Shaping a minibinder against an archaeal HAD-IIB family hydrolase

An arginine stands out on one face of this archaeal HAD-IIB family hydrolase, on a loop beside a second arginine and just ahead of a helix bearing a tyrosine. Across the site lie an aspartate and a small hydrophobic patch. The binder is a helical protein of 91 residues. Every structure here is computed, and every verdict rests on a prediction instead of a measured affinity.

Target: MPEIKIIAFDYDRVLTDQNLKFDERLIHYFKFMKTLGIFFGINTGRRWNYISHMQQLVDFIIYENGYFLYYKEKIPLYNSFDEKIAYQIKNKIRENDLNCVEGEMAVSCPIVYMDILSNIFNDDNTKLIPNVDRIFILPKRIDKGNAINELLKILNIKNDNLCVVGDGENDIDMFRVAGFPASLANSVKELKNISKFVSNRSYSDGTIDILEKLKNLNFKY

Starting binder: VLEQFQDLLESEADNIDILIEKADTALFYFRQKLKGKKLSKEEKKEEKELFKQYKKFKKDYENNSDDDFDELLKQFKKIVKKFKDFYEKVN

This is the structural model for those sequences.
């Protein structure tokens, strides 16, 4: 029975309530997992300024959809080709005078821009990933799955020992590499279809439900 | 549009990133509604100045990670109020 040694959580609507506020009940579970030597952290599309308040509560933060890993220090996970594509994305957003959010590398735009973005970014080097009311424009290689795989290499941990919790389309790649992908009532259907466990509760309530399930299994499956 | 601006002015959100995301959506609809209108030369100039102020706020916020949330919120809401007032004036 594989042992869960590491857990990666999406942040918005996974560690938060529906209002995007962190659920402090999770601190109890983080402390419990720490006593068991379970490594845990965040894998988010958000930029550092949004997520850095979690730095003292978790062991790692993957941010900007896999552009960066914070583990003891900031580690860029993109190569020079990815970087070239990222700057081309930013230039096209600016040239078209679109009101989008830019992180250090990542770009997210209102979902209402889908048709505009599809016309601008119509090549094999970019991808458009919707998530609720946002759409991410990313180089093909940048995803949450590739990022968590880099972390697993650093830690010398196997994919079978990885649990992930997510709700959105940008989580599919990390679900595909995890031995124990778990989803929530508010998760997209594609995530539910490949999950080992699907909570019938939403948001942080669902994440607590998943953690209680794992606790009852002694973090083995 | 007006409802979206009012929601932003009344928002209890505790992170400016969330507010910027909602404002970007509202401003998409703002631009759509004004696209078919014949704005005066001065109104077009005023509209461009408002977007310049918003872009400057976003860039300053990005560069000042240690800024006081209450001050940032006040600045954000002042800009949203100007967009709302402009929209009401030209409609």
């Amino acid at each position: 029975m594989p042992e869960i040694k590491i857990i990666a959580f999406d942040y918005d609507r996974v560690l938060t309530d529906q209002n995007l506020k962190f659920d402090e009940r999770l601190i109890h579970y983080f402390k419990f997992m720490k006593t068991l030597g379970i490594f845990f952290g965040i894998n988010t599309g958000r930029r550092w300024n949004y997520i850095s308040h979690m730095q003292q509560l978790v062991d790692f933060i993957i941010y900007e959809n896999g552009y960066f890993l914070y583990y003891k220090e900031k580690i860029p996970l993109y190569n020079s080709f990815d970087e070239k594509i990222a700057y081309q994305i930013k230039n096209k957003i600016r040239e078209n005078d679109l009101n989008c959010v830019e992180g250090e590398m990542a770009v997210s735009c209102p979902i209402v821009y889908m048709d505009i973005l599809s016309n601008i970014f119509n090549d094999d080097n970019t991808k458009l990933i919707p998530n609720v009311d946002r759409i991410f424009i990313l180089p093909k290689r940048i995803d949450k799955g590739n990022a968590i795989n880099e972390l697993l290499k650093i830690l010398n941990i196997k994919n079978d020992n990885l649990c992930v919790v997510g709700d959105g389309e940008n989580d599919i790649d990390m679900f595909r590499v995890a031995g124990f992908p778990a989803s929530l009532a508010n998760s997209v259907k594609e995530l539910k279809n490949i999950s080992k466990f699907v909570s019938n509760r939403s948001y942080s309530d669902g994440t607590i439900d998943i953690l209680e399930k794992l606790k009852n299994l002694n973090f083995k499956y | 549009v007006l409802e979206q601006f009012q929601d932003l002015l009344e928002s209890e959100a505790d992170n400016i990133d969330i507010l910027i995301e909602k404002a970007d959506t509202a401003l998409f609809y703002f631009r759509q509604k004004l696209k078919g209108k014949k704005l005066s030369k001065e109104e077009k100039k005023e509209e461009k100045e408002l977007f310049k102020q918003y872009k400057k706020f976003k860039k300053d916020y990005e560069n000042n990670s240690d800024d006081d949330f209450d001050e940032l919120l006040k600045q954000f809401k002042k800009i949203v109020k100007k967009f709302k007032d402009f929209y009401e004036k030209v409609n």

Each mutant adds one or more swaps to the best design so far and is compared with that design. Swaps are always in the binder.

The first mutant, Ala13Glu, is about as likely to bind as the start, by the model. The loop alanine has no lasting contact, while the glutamate forms a salt bridge with the target's Lys21. Exposed charge pairs compete with water, which may explain why the swap gains nothing and is left behind.

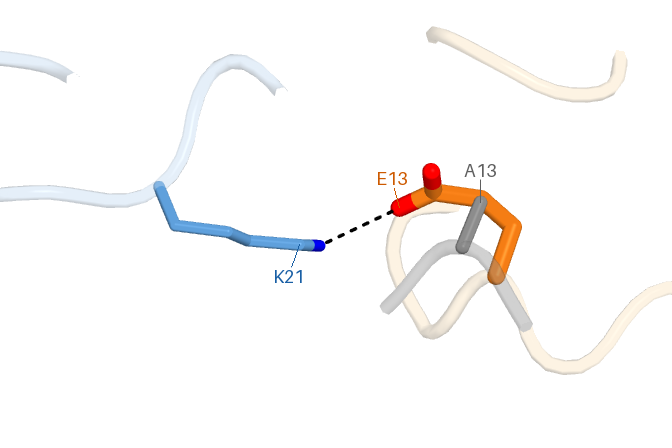
Ala13Glu beside the target's Lys21, with the old side chain gray, the new one orange and target residues blue. The close-ups each come from a single predicted structure, whose polar contacts are dashed; the text counts only contacts that most of the models share.

With Ile16Met, Phe51Tyr and Glu62Asp together, the model finds binding more likely. Position 16 stays off the target, and position 51 still only grazes the target's Asn99. In helix 3, Glu62 merely brushes the target's Arg47, whereas the shorter Asp62 forms a salt bridge with it. The binder's Glu21 also gains a bridge to the target's Arg134. Better charge pairing is a plausible cause, though no swap is isolated. All three are carried forward.

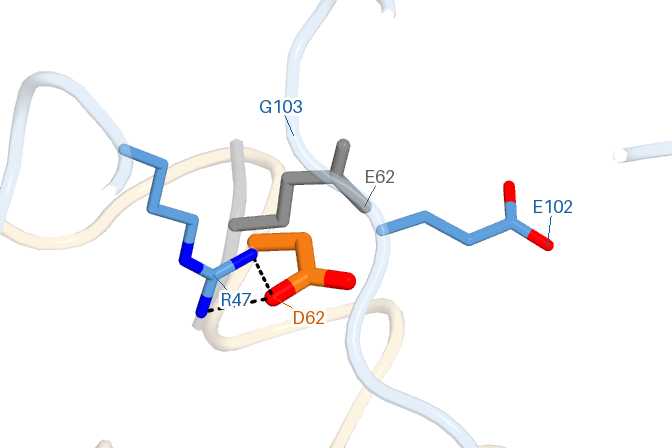
Glu62Asp with the target's Arg47, Glu102 and Gly103.

Leu9Ile, Ile18Leu and Arg31Lys give a mutant that is less likely to bind, by the model. Position 9 is away from the interface, Leu18 rests against the target's Leu20 and Tyr50 as isoleucine does, and Lys31 keeps the arginine's bonds to the target's Asp97. The contacts do not explain the decline.

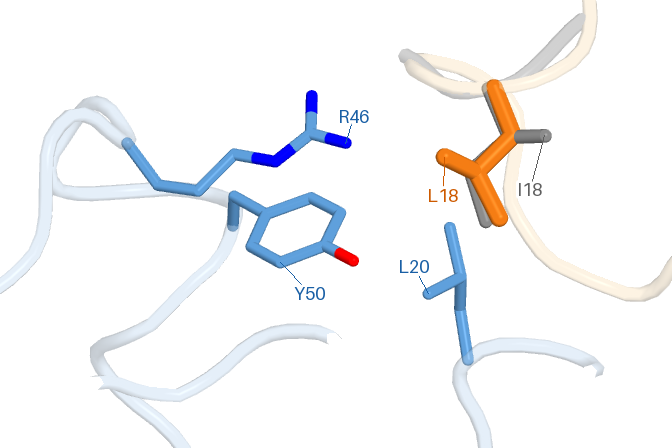
Ile18Leu with the target's Leu20, Arg46 and Tyr50.

Combining Glu21Tyr, Thr25Val and Lys58Thr makes predicted binding far less likely. Tyr21 gives up the glutamate's salt bridges to the target's Arg46 and Arg134 and lies against its Asp133. Val25 meets the target's Val112, and Thr58 trades a hydrogen bond with the target's Cys100 backbone for one with Asn99. The binder shifts, and its Asp17 loses the target's Arg47 and Tyr50. Removing an acid from between arginines may be costly, but any of the swaps could contribute.

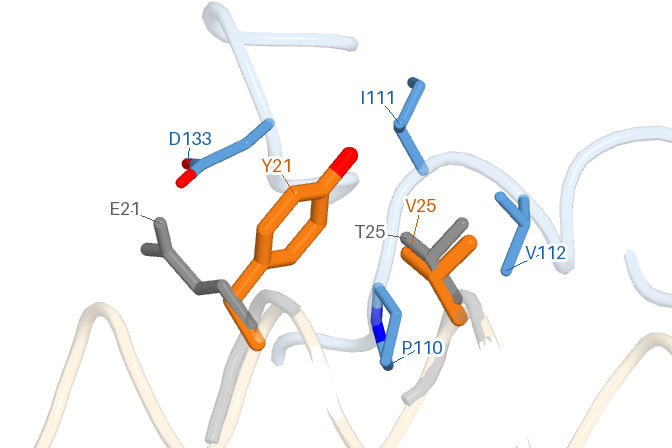
Glu21Tyr and Thr25Val with the target's Pro110, Ile111, Val112 and Asp133, the old binder overlaid on the new pose.

The mutant with Asp17Gln, Glu21Asp and Tyr61Trp is less likely to bind, by the model. Neutral Gln17 offers the target's Arg47 a hydrogen bond in place of a salt bridge. Asp21 keeps the target's Arg134, but loses Arg46 and sits near the like charge of Asp133. Trp61 hardly engages, and the binder's Asn15 and Ile18 leave the target's Tyr50. Poorer charge matching may be part of the cost.

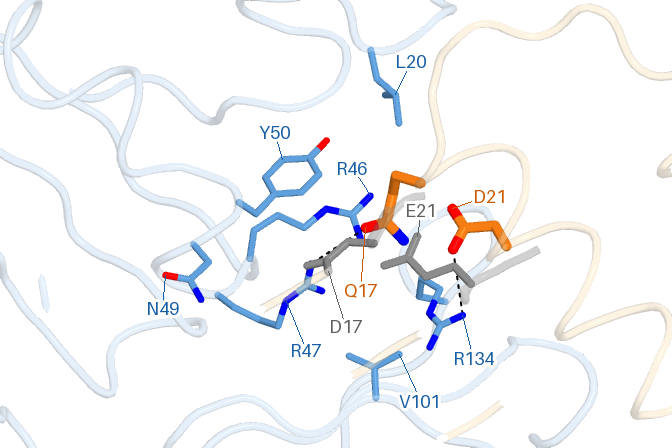
Asp17Gln and Glu21Asp with the target's Leu20, Arg46, Arg47, Asn49, Tyr50, Val101 and Arg134.

Asn15Gln alone makes the binder more likely to bind, by the model. The loop asparagine already leans on the target's Tyr50. Glutamine keeps that contact and adds a hydrogen bond to the tyrosine's backbone, probably because its extra methylene brings the amide within reach. This becomes the best design so far.

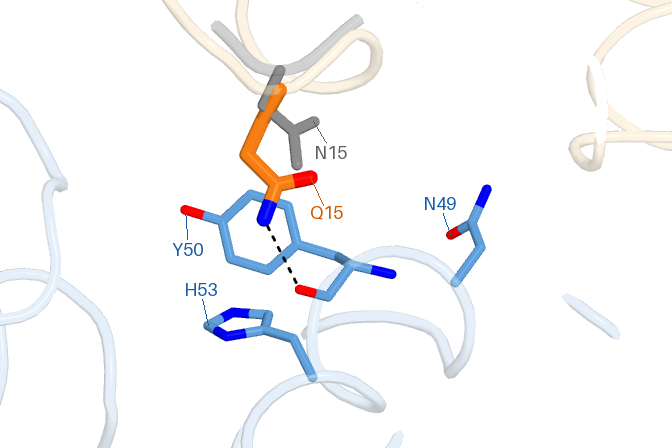
Asn15Gln with the target's Asn49, Tyr50 and His53.

After Asp17Ser, the model considers binding far less likely. At this helix 2 position, the salt bridge to the target's Arg47 becomes a hydrogen bond. The binder's Gln15, Glu21 and Tyr61 also lose bonds, to the target's Tyr50 backbone, Arg134 and Asn49 respectively. The aspartate therefore seems to steady its surroundings as well as pairing with the arginine.

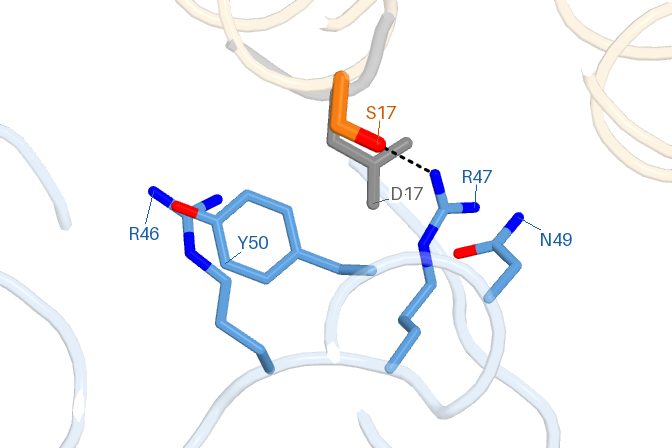
Asp17Ser with the target's Arg46, Arg47, Asn49 and Tyr50.

Ile18Leu, now on its own, leaves the predicted chance of binding much the same. Both side chains nestle against the target's Leu20 and Tyr50, suggesting that this spot accepts either branching pattern. Isoleucine stays.

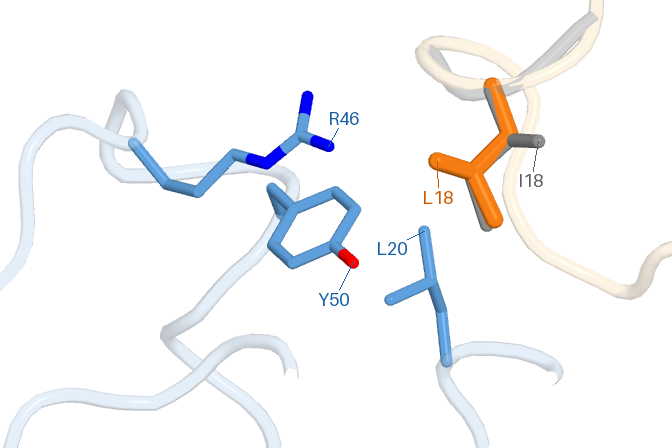
Ile18Leu with the target's Leu20, Arg46 and Tyr50.

The model sees no real difference with Asn91Thr. Neither residue at the binder's C-terminus has a lasting contact with the target, and the swap is not kept.

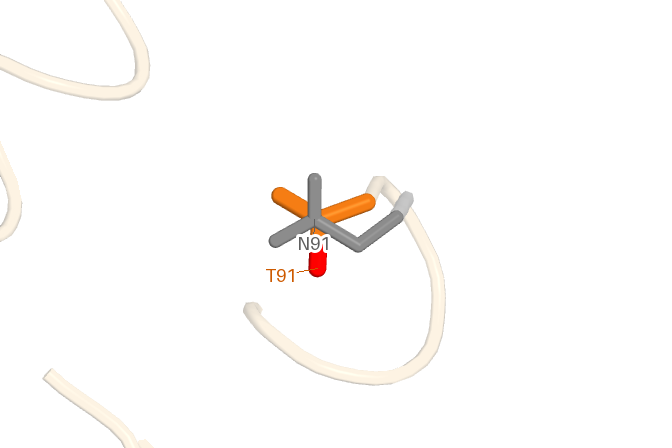
Asn91Thr, with no target residue near enough to draw.

A mutant carrying Leu9Ile, Asp68Pro and Lys81Gln is about as likely to bind as the best design so far, by the model. These positions, in helix 1, a loop and helix 4, stay clear of the interface, and none of the swaps is retained. With Leu9Ile and Ile18Leu each tolerated, suspicion for their earlier joint decline falls on Arg31Lys or on the combination, without being settled.

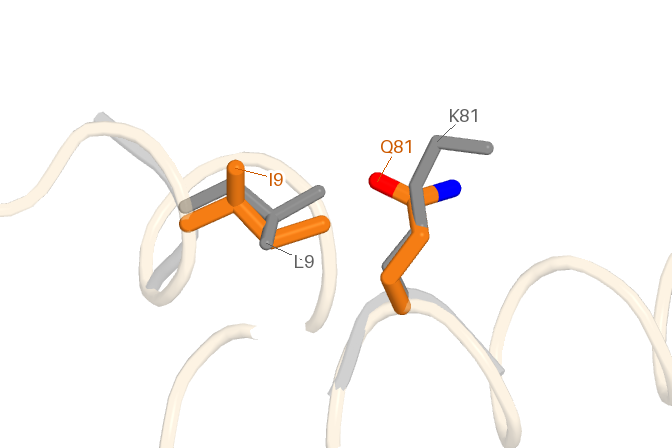
Leu9Ile and Lys81Gln, with no target residue near enough to draw.

Asp17Glu, Asp24Thr and Tyr61Asp leave the binder less likely to bind in the prediction. Glu17 bridges both Arg46 and Arg47 of the target. Thr24 keeps the aspartate's contacts with the target's Asn99 and Pro110 and hydrogen bonds to its Arg134, while Asp61 exchanges a hydrogen bond to the target's Asn49 for a bridge to Arg47. However, the binder's Glu21 loses its bridge to Arg134, and its Tyr29 leaves the target's Val112. Crowding acids around the same arginines may disturb the fit elsewhere.

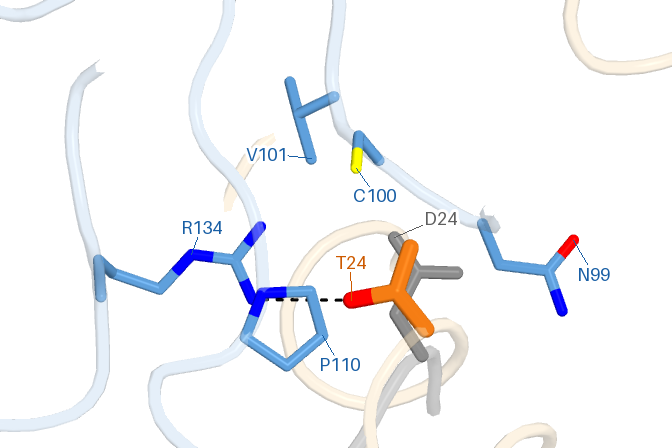
Asp24Thr with the target's Asn99, Cys100, Val101, Pro110 and Arg134.

By the model, the mutant with Leu27Ile, Phe28Met and Arg31Asn is far less likely to bind. Position 27 remains marginal, and Met28 still lies against the target's Val112 and Tyr113, though without a flat ring. Asn31 loses the salt bridge and backbone hydrogen bond to the target's Asp97, and the binder's Tyr29 parts from Val112. This end of helix 2 appears to loosen, but no single swap can be blamed.

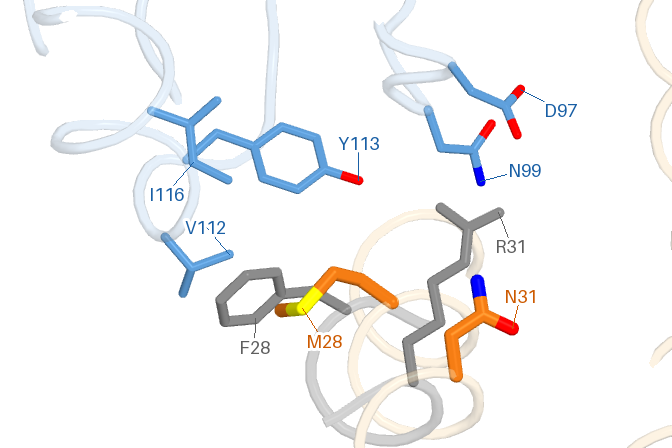
Phe28Met and Arg31Asn with the target's Asp97, Asn99, Val112, Tyr113 and Ile116.

Binding is predicted to be less likely with Glu21Asp, Arg31Leu and Lys58Ser. This time Asp21 holds both Arg46 and Arg134 of the target. Leu31, however, cannot bond to the target's Asp97, and Ser58 no longer reaches its Cys100 backbone. New bonds from the binder's Asp24 and Lys55 apparently do not make up for these losses.

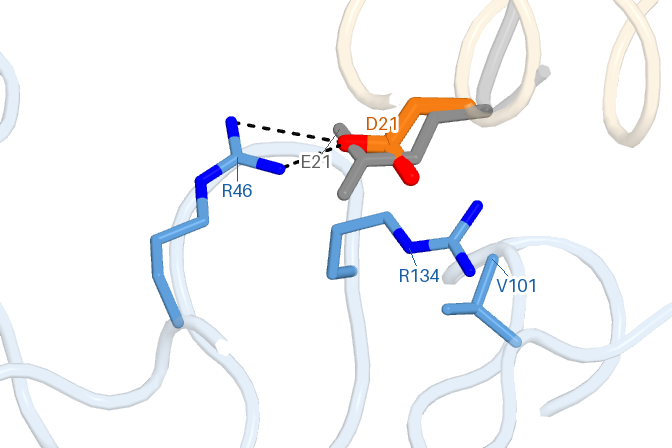
Glu21Asp with the target's Arg46, Val101 and Arg134.

The single swap Ile18Tyr yields a mutant less likely to bind, by the model. Tyrosine keeps contact with the target's Leu20 but loses its Tyr50, and the decline comes despite a new bridge from the binder's Lys22 to the target's Asp133. Since leucine is tolerated here, the larger, more polar ring probably fits this spot poorly.

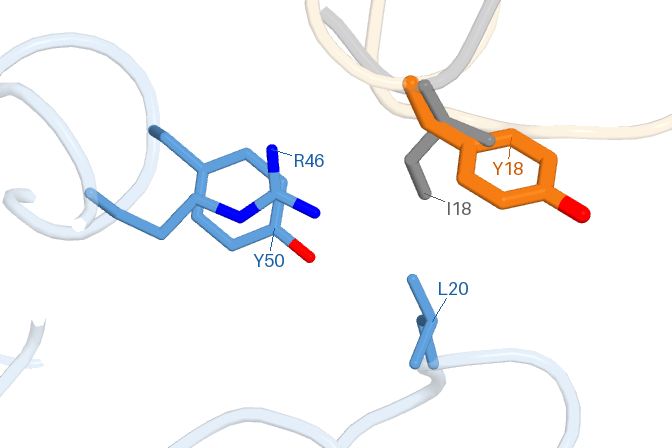
Ile18Tyr with the target's Leu20, Arg46 and Tyr50.

Asp14Glu, Arg31Tyr and Lys55Arg together leave binding about as likely as before, by the model. Position 14 still only skims the target's Lys21. Tyr31 and Arg55 both give up salt bridges to the target's Asp97, but the binder's Tyr51 gains a hydrogen bond to it, which may compensate. Arg31 thus seems replaceable in some settings. The swaps are not adopted.

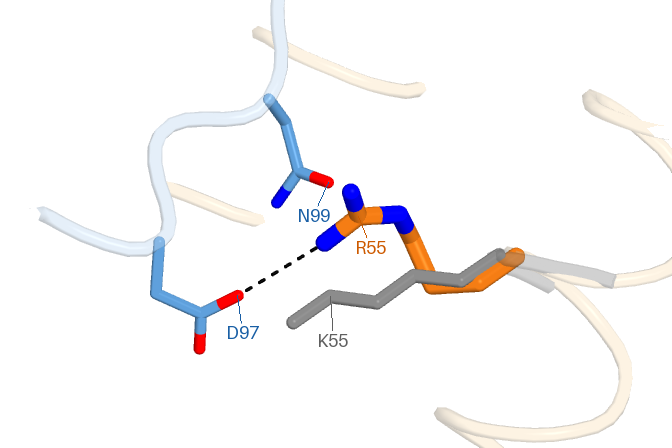
Lys55Arg with the target's Asp97 and Asn99.

With Phe28Tyr, the modelled likelihood of binding is essentially unchanged. Either ring covers the target's Val112 and Tyr113, and the hydroxyl adds no new contact, so phenylalanine remains.

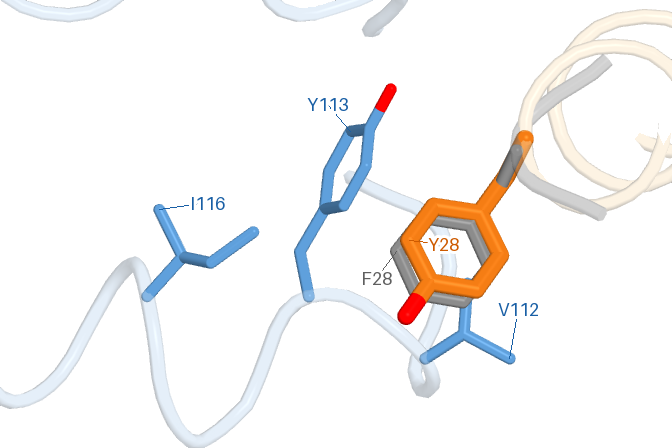
Phe28Tyr with the target's Val112, Tyr113 and Ile116.

The best design overall carries Asn15Gln, Ile16Met, Phe51Tyr and Glu62Asp. It is more likely to bind than the start, by the model, and its interface is predicted with confidence.

Final binder: VLEQFQDLLESEADQMDILIEKADTALFYFRQKLKGKKLSKEEKKEEKELYKQYKKFKKDYDNNSDDDFDELLKQFKKIVKKFKDFYEKVN

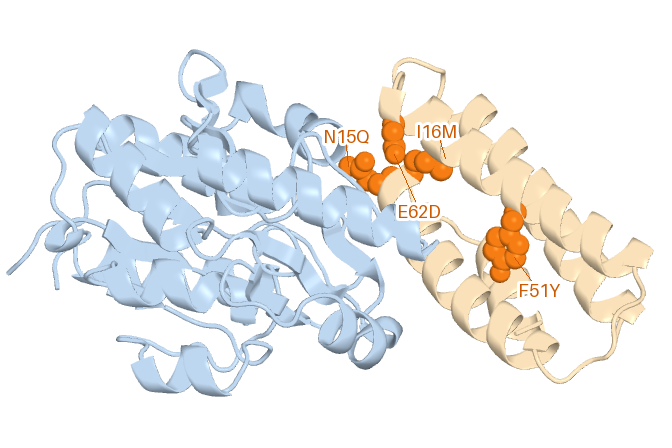
The final complex, with the target pale blue, the binder pale orange and side chains that differ from the start as orange spheres.

The predictions favor well-placed acids facing this target's arginines. The clearest case is the binder's Asp17 opposite Arg47, supported by Asp62, while Glu21 spans Arg46 and Arg134. Around the target's Tyr50, they favor glutamine at binder position 15 to reach the backbone, and isoleucine or leucine at 18 to meet Leu20 as well. Phenylalanine or tyrosine at binder position 28 suits the target's Val112 and Tyr113. The evidence is less direct for the binder's Arg31 and Lys55 at the target's Asp97, and for Lys58 at its Cys100 backbone, since these change only alongside other swaps.

The predictions argue against serine at binder position 17 and tyrosine at 18, and more tentatively against removing the acid at 21 or leaving the target's Asp97 short of partners. Extra salt bridges alone are no assurance of progress, and the swaps tried solely away from the interface bring no predicted gain.